The target is a DUF4143 domain-containing protein from Methanomicrobia.

Target sequence: MDTGLRNVVSFKFSEDIGRAIENLVFIELKRRSSQTEIYYWKNRGEVDFVIKNGMKVEELIQVCYSINEETEKREVRALVAALDEFGLVEGLIITDDIEREEEIGGRRIVFMPLWKWLLEAP

Starting minibinder: QNRRRLLYLSESEILDEIRRWLRENISPSARLQNARFTPDGYVHAFVFDKNGRFLAFVVYDIRERRFYILYAQ

Modelled complex:
């Protein structure tokens, strides 16, 4: 069965700030661990970053810098679907200013601003 | 004490200090976009050059006068 995984490549910069943020997150993830493999997941939704260490998927990260009610529902639904696919119970959404946690179907969705995510790096 | 001086600076003066540091340390044409102050005493912004090239994301700790920078390249 197709897992929906796809390799992530560096994005070229444009005037689109959203792509710039995705590139920053990609670069930072590689900096945090040299053994990290980073994939894009596309199945019945899209998740920006699937973090694989060795053979194990460890983390799922969405980048949704501008959240409104409609985009939030879509991004959360996709993240929950991917969490279920990979057997994980927690996922991250990197945002502009939203910081909160929600529980959906026994899964914890953490919303964290980019600036805070950057500062909490080891 | 530097902490005391920072409590008297306006937001505009703090942003000018950040711009000066960026222009001296990152790019002479550094410009901030989407700068925001947090309740916890941080400033975060995106940094571009005059040609619109994205250079970095910066977080500045106002109290400690410390920069955290994620370079785009």
């Amino acid at each position: 069965m197709d897992t929906g995984l796809r390799n992530v490549v560096s994005f070229k910069f444009s005037e689109d700030i959203g792509r710039a943020i995705e590139n920053l997150v990609f670069i930072e993830l590689k900096r945090r661990s040299s053994q990290t493999e980073i994939y894009y997941w596309k199945n019945r939704g899209e998740v920006d970053f699937v973090i694989k260490n060795g053979m194990k998927v460890e983390e799922l990260i969405q980048v949704c810098y501008s959240i409104n009610e409609e985009t939030e529902k879509r991004e959360v639904r996709a993240l929950v679907a991917a969490l279920d696919e990979f057997g994980l119970v927690e996922g991250l959404i990197i945002t502009d200013d939203i910081e909160r946690e929600e529980e959906i179907g026994g899964r914890r969705i953490v919303f964290m601003p980019l600036w805070k995510w950057l500062l909490e790096a080891p | 004490q530097n902490r005391r001086r920072l409590l008297y600076l306006s937001e505009s003066e703090i942003l000018d200090e950040i711009r000066r540091w960026l222009r001296e340390n990152i790019s002479p044409s550094a410009r901030l976009q989407n700068a925001r102050f947090t309740p916890d005493g941080y400033v975060h912004a995106f940094v571009f050059d005059k040609n619109g090239r994205f250079l970095a994301f910066v977080v500045y700790d106002i109290r400690e006068r410390r920069f955290y920078i994620l370079y785009a390249q």

Every structure and binding effect described here was computed, not measured.

The first mutant had glutamine in place of Ala72, a binder loop residue that rested against the target's Phe13. The change was predicted to weaken binding and was dropped. No reliable bound structure emerged, so the contacts could not explain the loss.

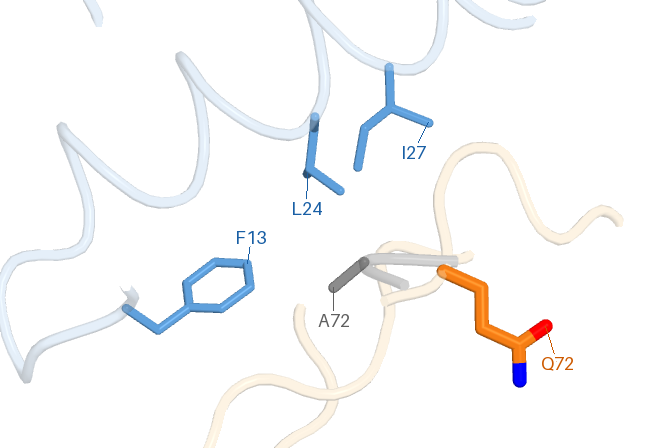
Glutamine (orange) in place of Ala72 (gray), overlaid on the parent's pose, with target residues Phe13, Leu24 and Ile27 in blue. Each close-up shows one of several predicted models, with close polar atoms joined by dashes; only those that persist from model to model count as bonds in the text.

Next came phenylalanine in place of Asn34 and glycine in place of Ala72, both in loops. The asparagine had grazed the target's Tyr65 and Asp96, while the alanine lay against its Phe13. The result was a large predicted loss, with no dependable pose. A bulky ring near a charged group or a floppier backbone could have been responsible.

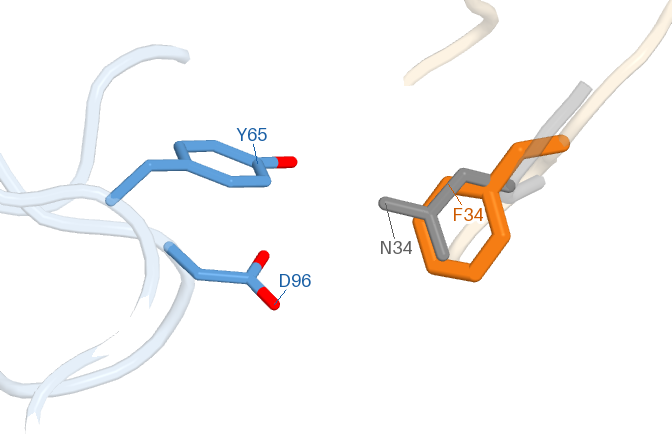
Phenylalanine in place of Asn34, overlaid on the parent's pose beside the target's Tyr65 and Asp96.

The third mutant combined isoleucine in place of His44, methionine in place of Phe54 and leucine in place of Tyr71. On the target, the strand 3 histidine had met Trp115, the loop phenylalanine had covered Phe13, Ala20 and Leu24, and the strand 5 tyrosine had skimmed Leu24 and Ile27. Together the changes were predicted to strengthen binding greatly, and this mutant became the parent sequence, the base for further changes.

The binder settled into a shifted pose. Its Ile44 and Leu71 kept the old partners, while Met54 lay against the target's Ile17, Ala20 and Leu24. Binder Val59 and Leu70 picked up the target's Leu118 and Leu114, respectively, although binder Phe57 lost some packing. Trading rigid rings for nonaromatic, hydrophobic side chains may have let the sheet fit the target's helices better, but no single change can take the credit.

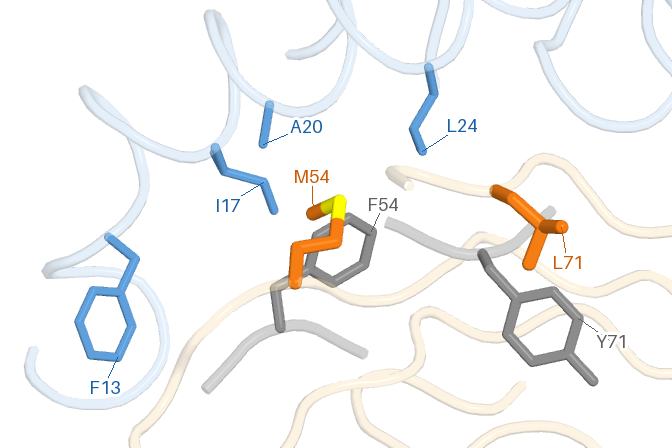
Methionine in place of Phe54 and leucine in place of Tyr71, with the target's Phe13, Ile17, Ala20 and Leu24.

Tyrosine in place of Ile44 was then paired with glutamate in place of Leu71. The isoleucine had sat on the target's Trp115, and the leucine had brushed its Leu24 and Ile27. This pair was predicted to be damaging. The new residues kept those neighbors, but binder Leu70 lost the target's Leu114, and the backbone hydrogen bond from binder Ala72 to target Asn23 disappeared. Extra bulk, or a charge beside nonpolar residues, may have disturbed the fit.

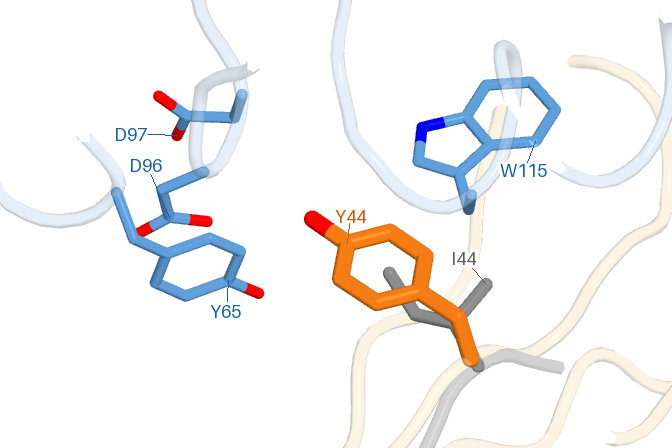
Tyrosine in place of Ile44, near the target's Tyr65, Asp96, Asp97 and Trp115.

Another mutant carried lysine in place of Arg36, on strand 2, and glutamate in place of Asp40, in a loop. The arginine had formed a salt bridge with the target's Asp96, and the aspartate had only just reached its Trp115. A predicted gain brought both changes into the parent sequence. Lysine preserved the salt bridge, and glutamate now lay against the tryptophan. Its extra methylene group plausibly supplied the reach, though the lysine may also have contributed.

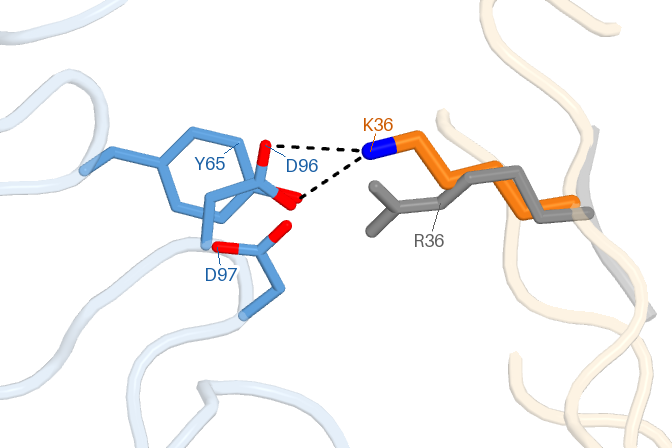
Lysine in place of Arg36, with the target's Tyr65, Asp96 and Asp97.

The sixth mutant had aspartate in place of Glu40, phenylalanine in place of Tyr42 and leucine in place of Phe46. The glutamate had contacted the target's Trp115. On binder strand 3, Tyr42 had covered target Trp115 and Leu119, and Phe46 had met target Ile21, Tyr65 and Leu114. Binding was predicted to weaken. The ring at position 42 kept its partners, but the smaller side chains at 40 and 46 made only glancing contact. Either that thinner packing or the missing tyrosine hydroxyl could have mattered.

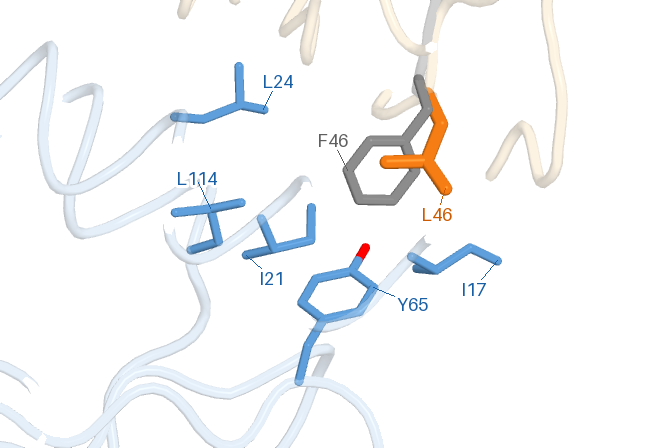
Leucine in place of Phe46, among the target's Ile17, Ile21, Tyr65 and Leu114.

Serine in place of Ile69 altered a strand 5 residue that had only a faint contact with the target's Leu118. It was predicted to be advantageous and joined the parent sequence. Serine touched that leucine just as lightly, and binder Thr38 came away from target Trp115, so the contacts offered no explanation for the gain.

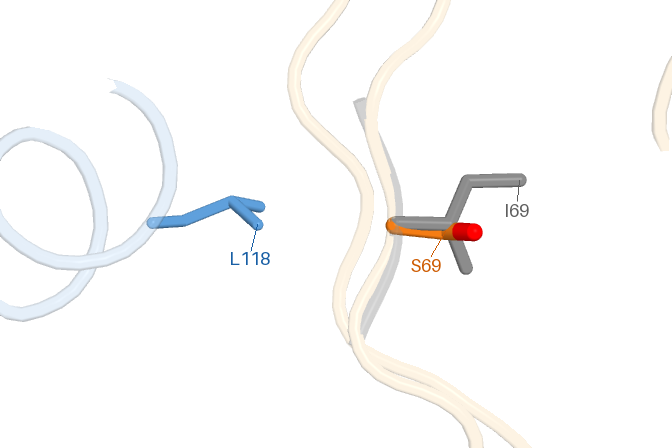
Serine in place of Ile69 near the target's Leu118, with the earlier binder overlaid on the mutant's pose.

Glutamine in place of Lys50, aspartate in place of Phe57 and leucine in place of Ser69 came next. The loop lysine had no lasting partner on the target, and the serine had grazed target Leu118. The phenylalanine, on strand 4, had nestled against the target's Leu114, Trp115 and Leu118. This combination was predicted to weaken binding severely, and it gave no trustworthy pose. The likeliest cause was the aspartate, since burying a charge in a hydrophobic patch is costly, but it was not tested alone.

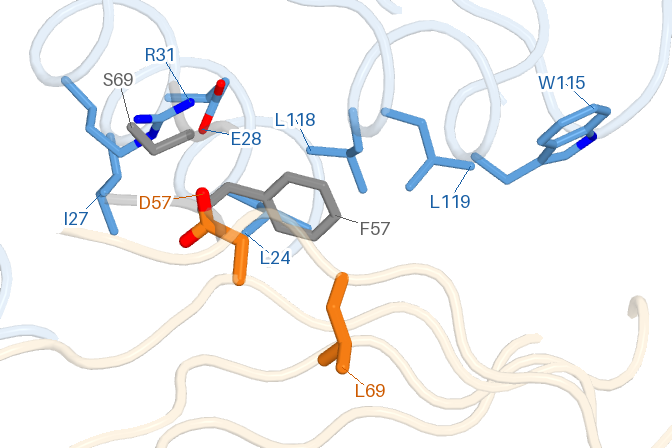
Aspartate in place of Phe57 and leucine in place of Ser69, with target residues including Leu24, Trp115 and Leu118.

The ninth mutant put methionine in place of Phe46, leucine in place of Phe57 and threonine in place of Leu70. On the target, the first ring had touched Ile21, Tyr65 and Leu114, and the second Leu114, Trp115 and Leu118. The strand 5 leucine had reached the target's Leu24, Glu28, Leu114, Trp117 and Leu118. A large predicted loss followed, and the binder could not be placed with confidence. Trimming these side chains together probably removed too much of the interface's hydrophobic center.

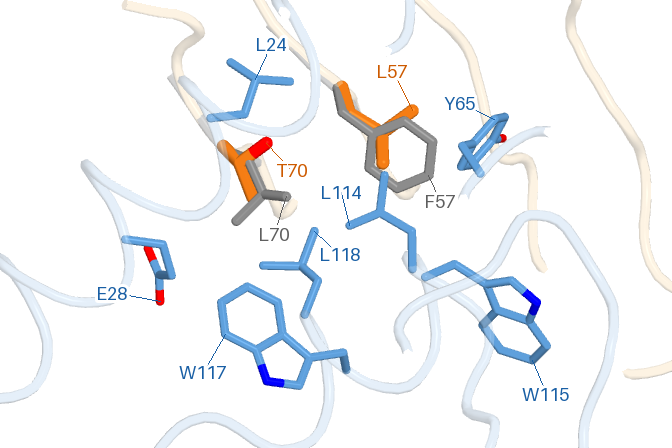
Threonine in place of Leu70 and leucine in place of Phe57, overlaid on the parent's pose near the target's Leu24, Leu114, Trp115 and Leu118.

Tyrosine in place of Ile44 returned, now with glutamine in place of Ala72. The isoleucine had leaned on the target's Trp115, and the alanine by this point only skimmed its Asn23, Leu24 and Ile27. The mutant was predicted to weaken binding.

Tyrosine stayed on the tryptophan and hydrogen-bonded to target Asp96. Glutamine met the target's Leu24 and hydrogen-bonded to its Asn23 and the backbone of its Ala20. However, binder Val59 lost target Leu118, and binder Leu70 lost target Trp117. New hydrogen bonds largely replace ones made with water, so they may not have repaid the lost packing.

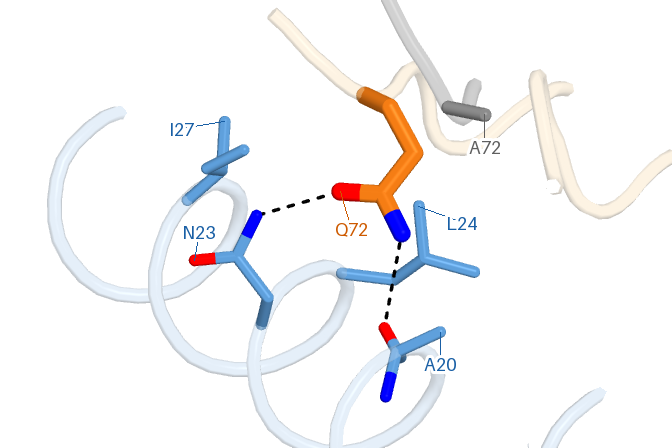
Glutamine in place of Ala72, with the target's Ala20, Asn23, Leu24 and Ile27.

The next mutant had phenylalanine in place of Met54 and histidine in place of Tyr68. The methionine had lain on the target's Ala20 and Leu24, and the strand 5 tyrosine on its Leu118 and Leu119. These changes were predicted to be highly damaging. Phenylalanine added target Ile17, but histidine kept only Leu119, and the pose moved. Despite new contacts elsewhere, binder Tyr42, Phe46 and Val59 each lost a partner on the target helix bearing Trp115, which suggested a poorer fit there.

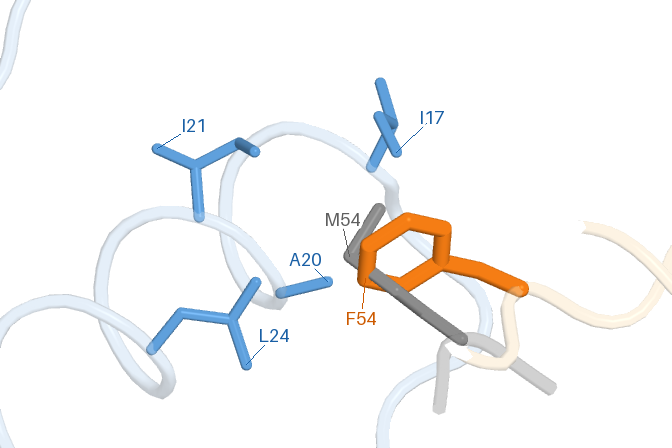
Phenylalanine in place of Met54, beside the target's Ile17, Ala20, Ile21 and Leu24.

Phenylalanine in place of Met54 was also tried with glycine in place of Ala45. The methionine had touched the target's Ala20 and Leu24, whereas the alanine, on strand 3, had no consistent target contact. Again the predicted loss was large. The ring kept methionine's partners, but binder Phe46 lost target Leu114 and binder Leu70 lost target Trp117. Glycine may have loosened the strand, though the change shared with the previous mutant suggested that flexible methionine suited this spot better than a ring.

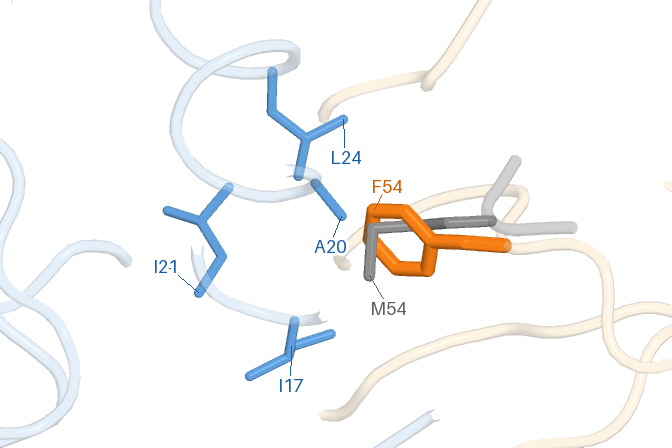
The target's Ile17, Ala20, Ile21 and Leu24 around phenylalanine in place of the binder's Met54.

Glutamine in place of Ala72 was then tested alone on the current parent sequence, where the alanine lightly touched the target's Asn23, Leu24 and Ile27. It was predicted to weaken binding sharply. This time glutamine merely brushed the last two, while binder Phe46 and Leu70 again lost target Leu114 and Trp117. A longer side chain here may have nudged the binder out of its best fit, though the contacts did not fully explain the size of the loss.

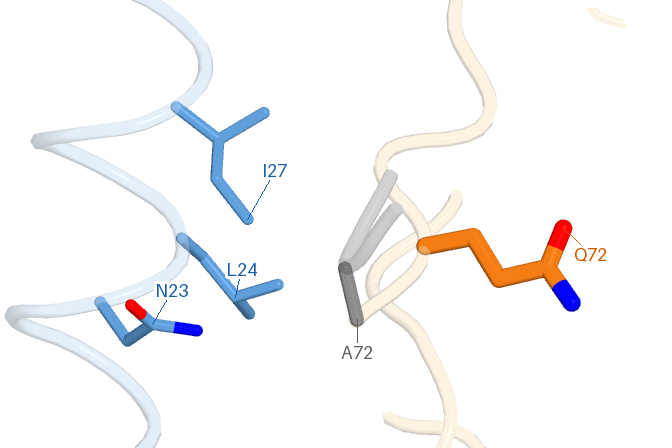
Glutamine in place of Ala72, next to the target's Asn23, Leu24 and Ile27.

On binder strand 1, glutamate went in place of both Arg31, which had no steady partner on the target, and Gln33, which had grazed target Phe13. The pair was predicted to be tolerated, with binding about unchanged, and the parent sequence was retained. Binder Glu33 reached the target's Phe11, while Glu31 stayed unengaged. These positions were probably too peripheral for their charge to matter much.

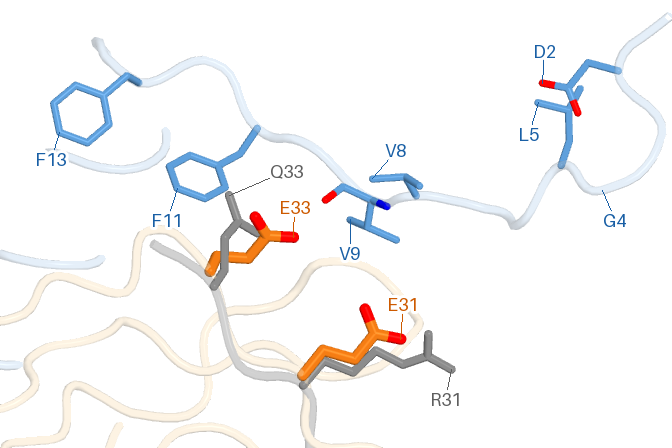
Glutamates in place of the binder's Arg31 and Gln33, with target residues including Val9, Phe11 and Phe13.

Another mutant combined methionine in place of the binder's Arg31, valine in place of Gly52 and glutamine in place of Leu70. Neither the arginine nor the loop glycine had engaged the target, but the leucine had sat among its Leu24, Glu28, Leu114, Trp117 and Leu118. The outcome was a predicted loss. In a shifted pose, glutamine hydrogen-bonded to target Glu28 but gave up Leu114 and Trp117. A polar amide seemed a poor match for this mostly oily pocket, although valine could also have strained the loop.

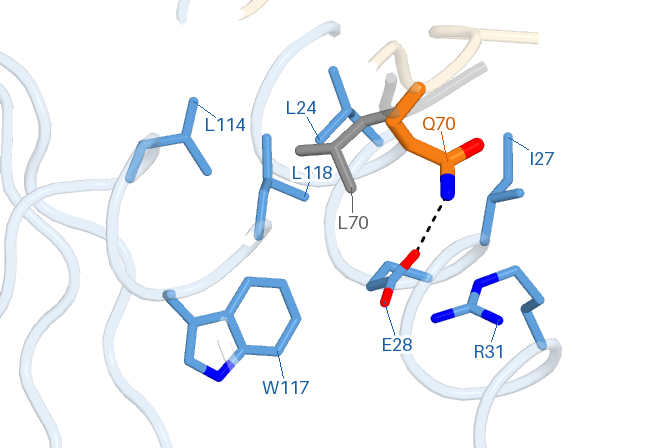
Glutamine in place of Leu70, among the target's Leu24, Glu28, Leu114, Trp117 and Leu118.

Histidine in place of Tyr68, whose ring had spanned the target's Leu118 and Leu119, was next tried by itself. The change was predicted to be damaging. Histidine held only Leu119, and although some contacts formed elsewhere, binder Glu40 and Tyr42 slipped off target Trp115. The smaller, more polar ring probably covered the leucines less well. The loss was milder than when phenylalanine at position 54 came with it, hinting that the phenylalanine carried its own cost.

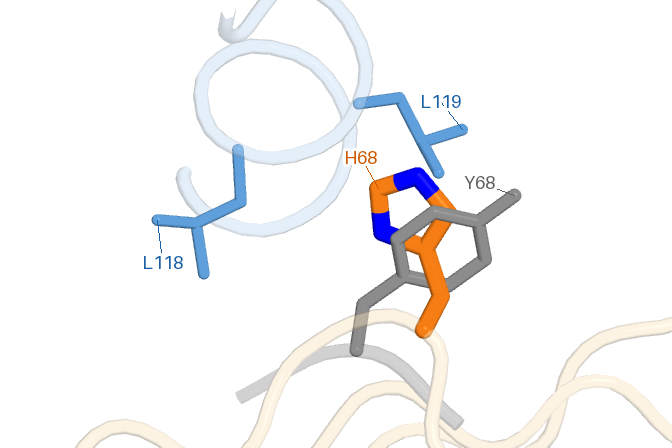
Histidine in place of Tyr68, beside the target's Leu118 and Leu119.

Leucine in place of Phe46 was likewise tested alone, removing a ring that had contacted the target's Ile21, Tyr65 and Leu114. Predicted binding stayed about the same, and the change was not adopted. Leucine only skimmed the target's Ile17, Ile21 and Tyr65, but binder Met54 gained a contact with target Ile21, perhaps compensating. The sixth mutant's loss therefore more likely involved its changes at positions 40 or 42.

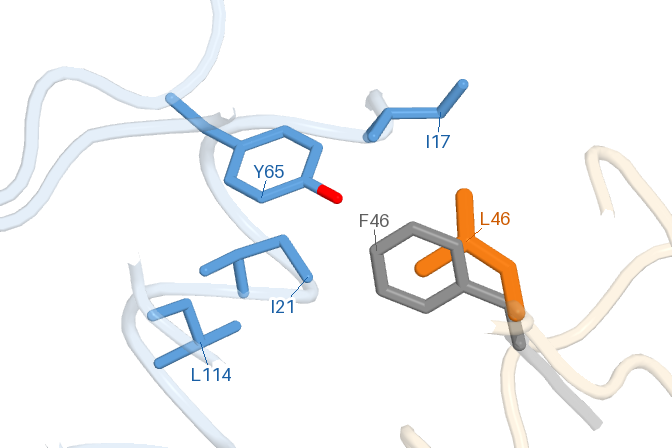
Leucine in place of Phe46, with the target's Ile17, Ile21, Tyr65 and Leu114.

Threonine in place of Tyr68 was paired with methionine in place of Leu70. The tyrosine had covered the target's Leu118 and Leu119, and the leucine had filled the target pocket lined by Leu24, Glu28, Leu114, Trp117 and Leu118. Binding was predicted to weaken greatly. The binder shifted, threonine kept only Leu119, and methionine found no stable contact. A new salt bridge from binder Glu40 to target Lys116 apparently could not make up for the lost grip of strand 5.

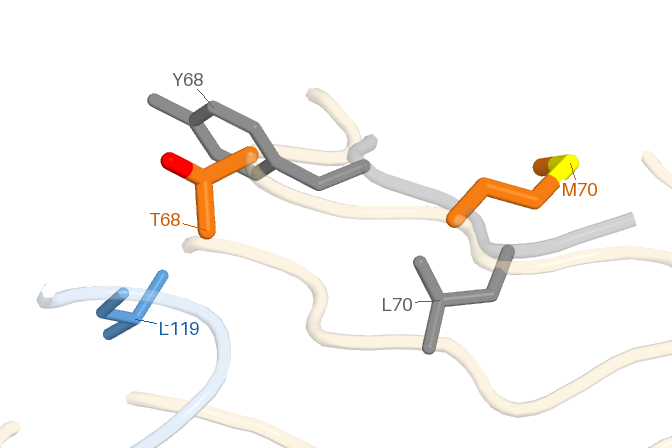
Methionine in place of Leu70 and threonine in place of Tyr68 near the target's Leu119, with the earlier binder overlaid on the mutant's pose.

The best design overall was the seventh mutant, which carried Lys36, Glu40, Ile44, Met54, Ser69 and Leu71. It showed a large predicted gain over the start and had a confidently modelled interface.

Final sequence: QNRRRLLYLSESEILDEIRRWLRENISPSARLQNAKFTPEGYVIAFVFDKNGRMLAFVVYDIRERRFYSLLAQ

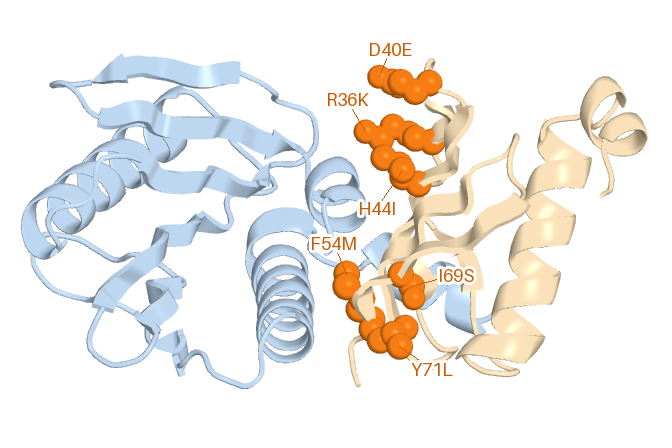
The whole final complex, with the target in pale blue, the binder in pale orange and side chains that differ from the start as orange spheres.

For this target, the predictions favored a hydrophobic sheet laid across the helices bearing its Leu24 and its Trp115, Leu118 and Leu119. At the center, the binder did best with aromatic Phe57 and Tyr68 and with a leucine filling the pocket at position 70. Binder Tyr42, Ile44 and the never-varied Val59 covered the target's Trp115, while position 46 accepted either phenylalanine or leucine. Around the rim, the favored binder residues were flexible Met54, small Ala72, Ser69, Glu40 reaching target Trp115, and Lys36 pairing with target Asp96. Only positions 46, 68, 69 and 72 were changed singly, so the other preferences are less certain.

The predictions argued against polar or charged replacements at binder positions 57 and 70, smaller side chains at 68, aromatic rings at 44 and 54, and glutamine at 72. They favored preserving close hydrophobic packing over adding hydrogen bonds or salt bridges at its expense.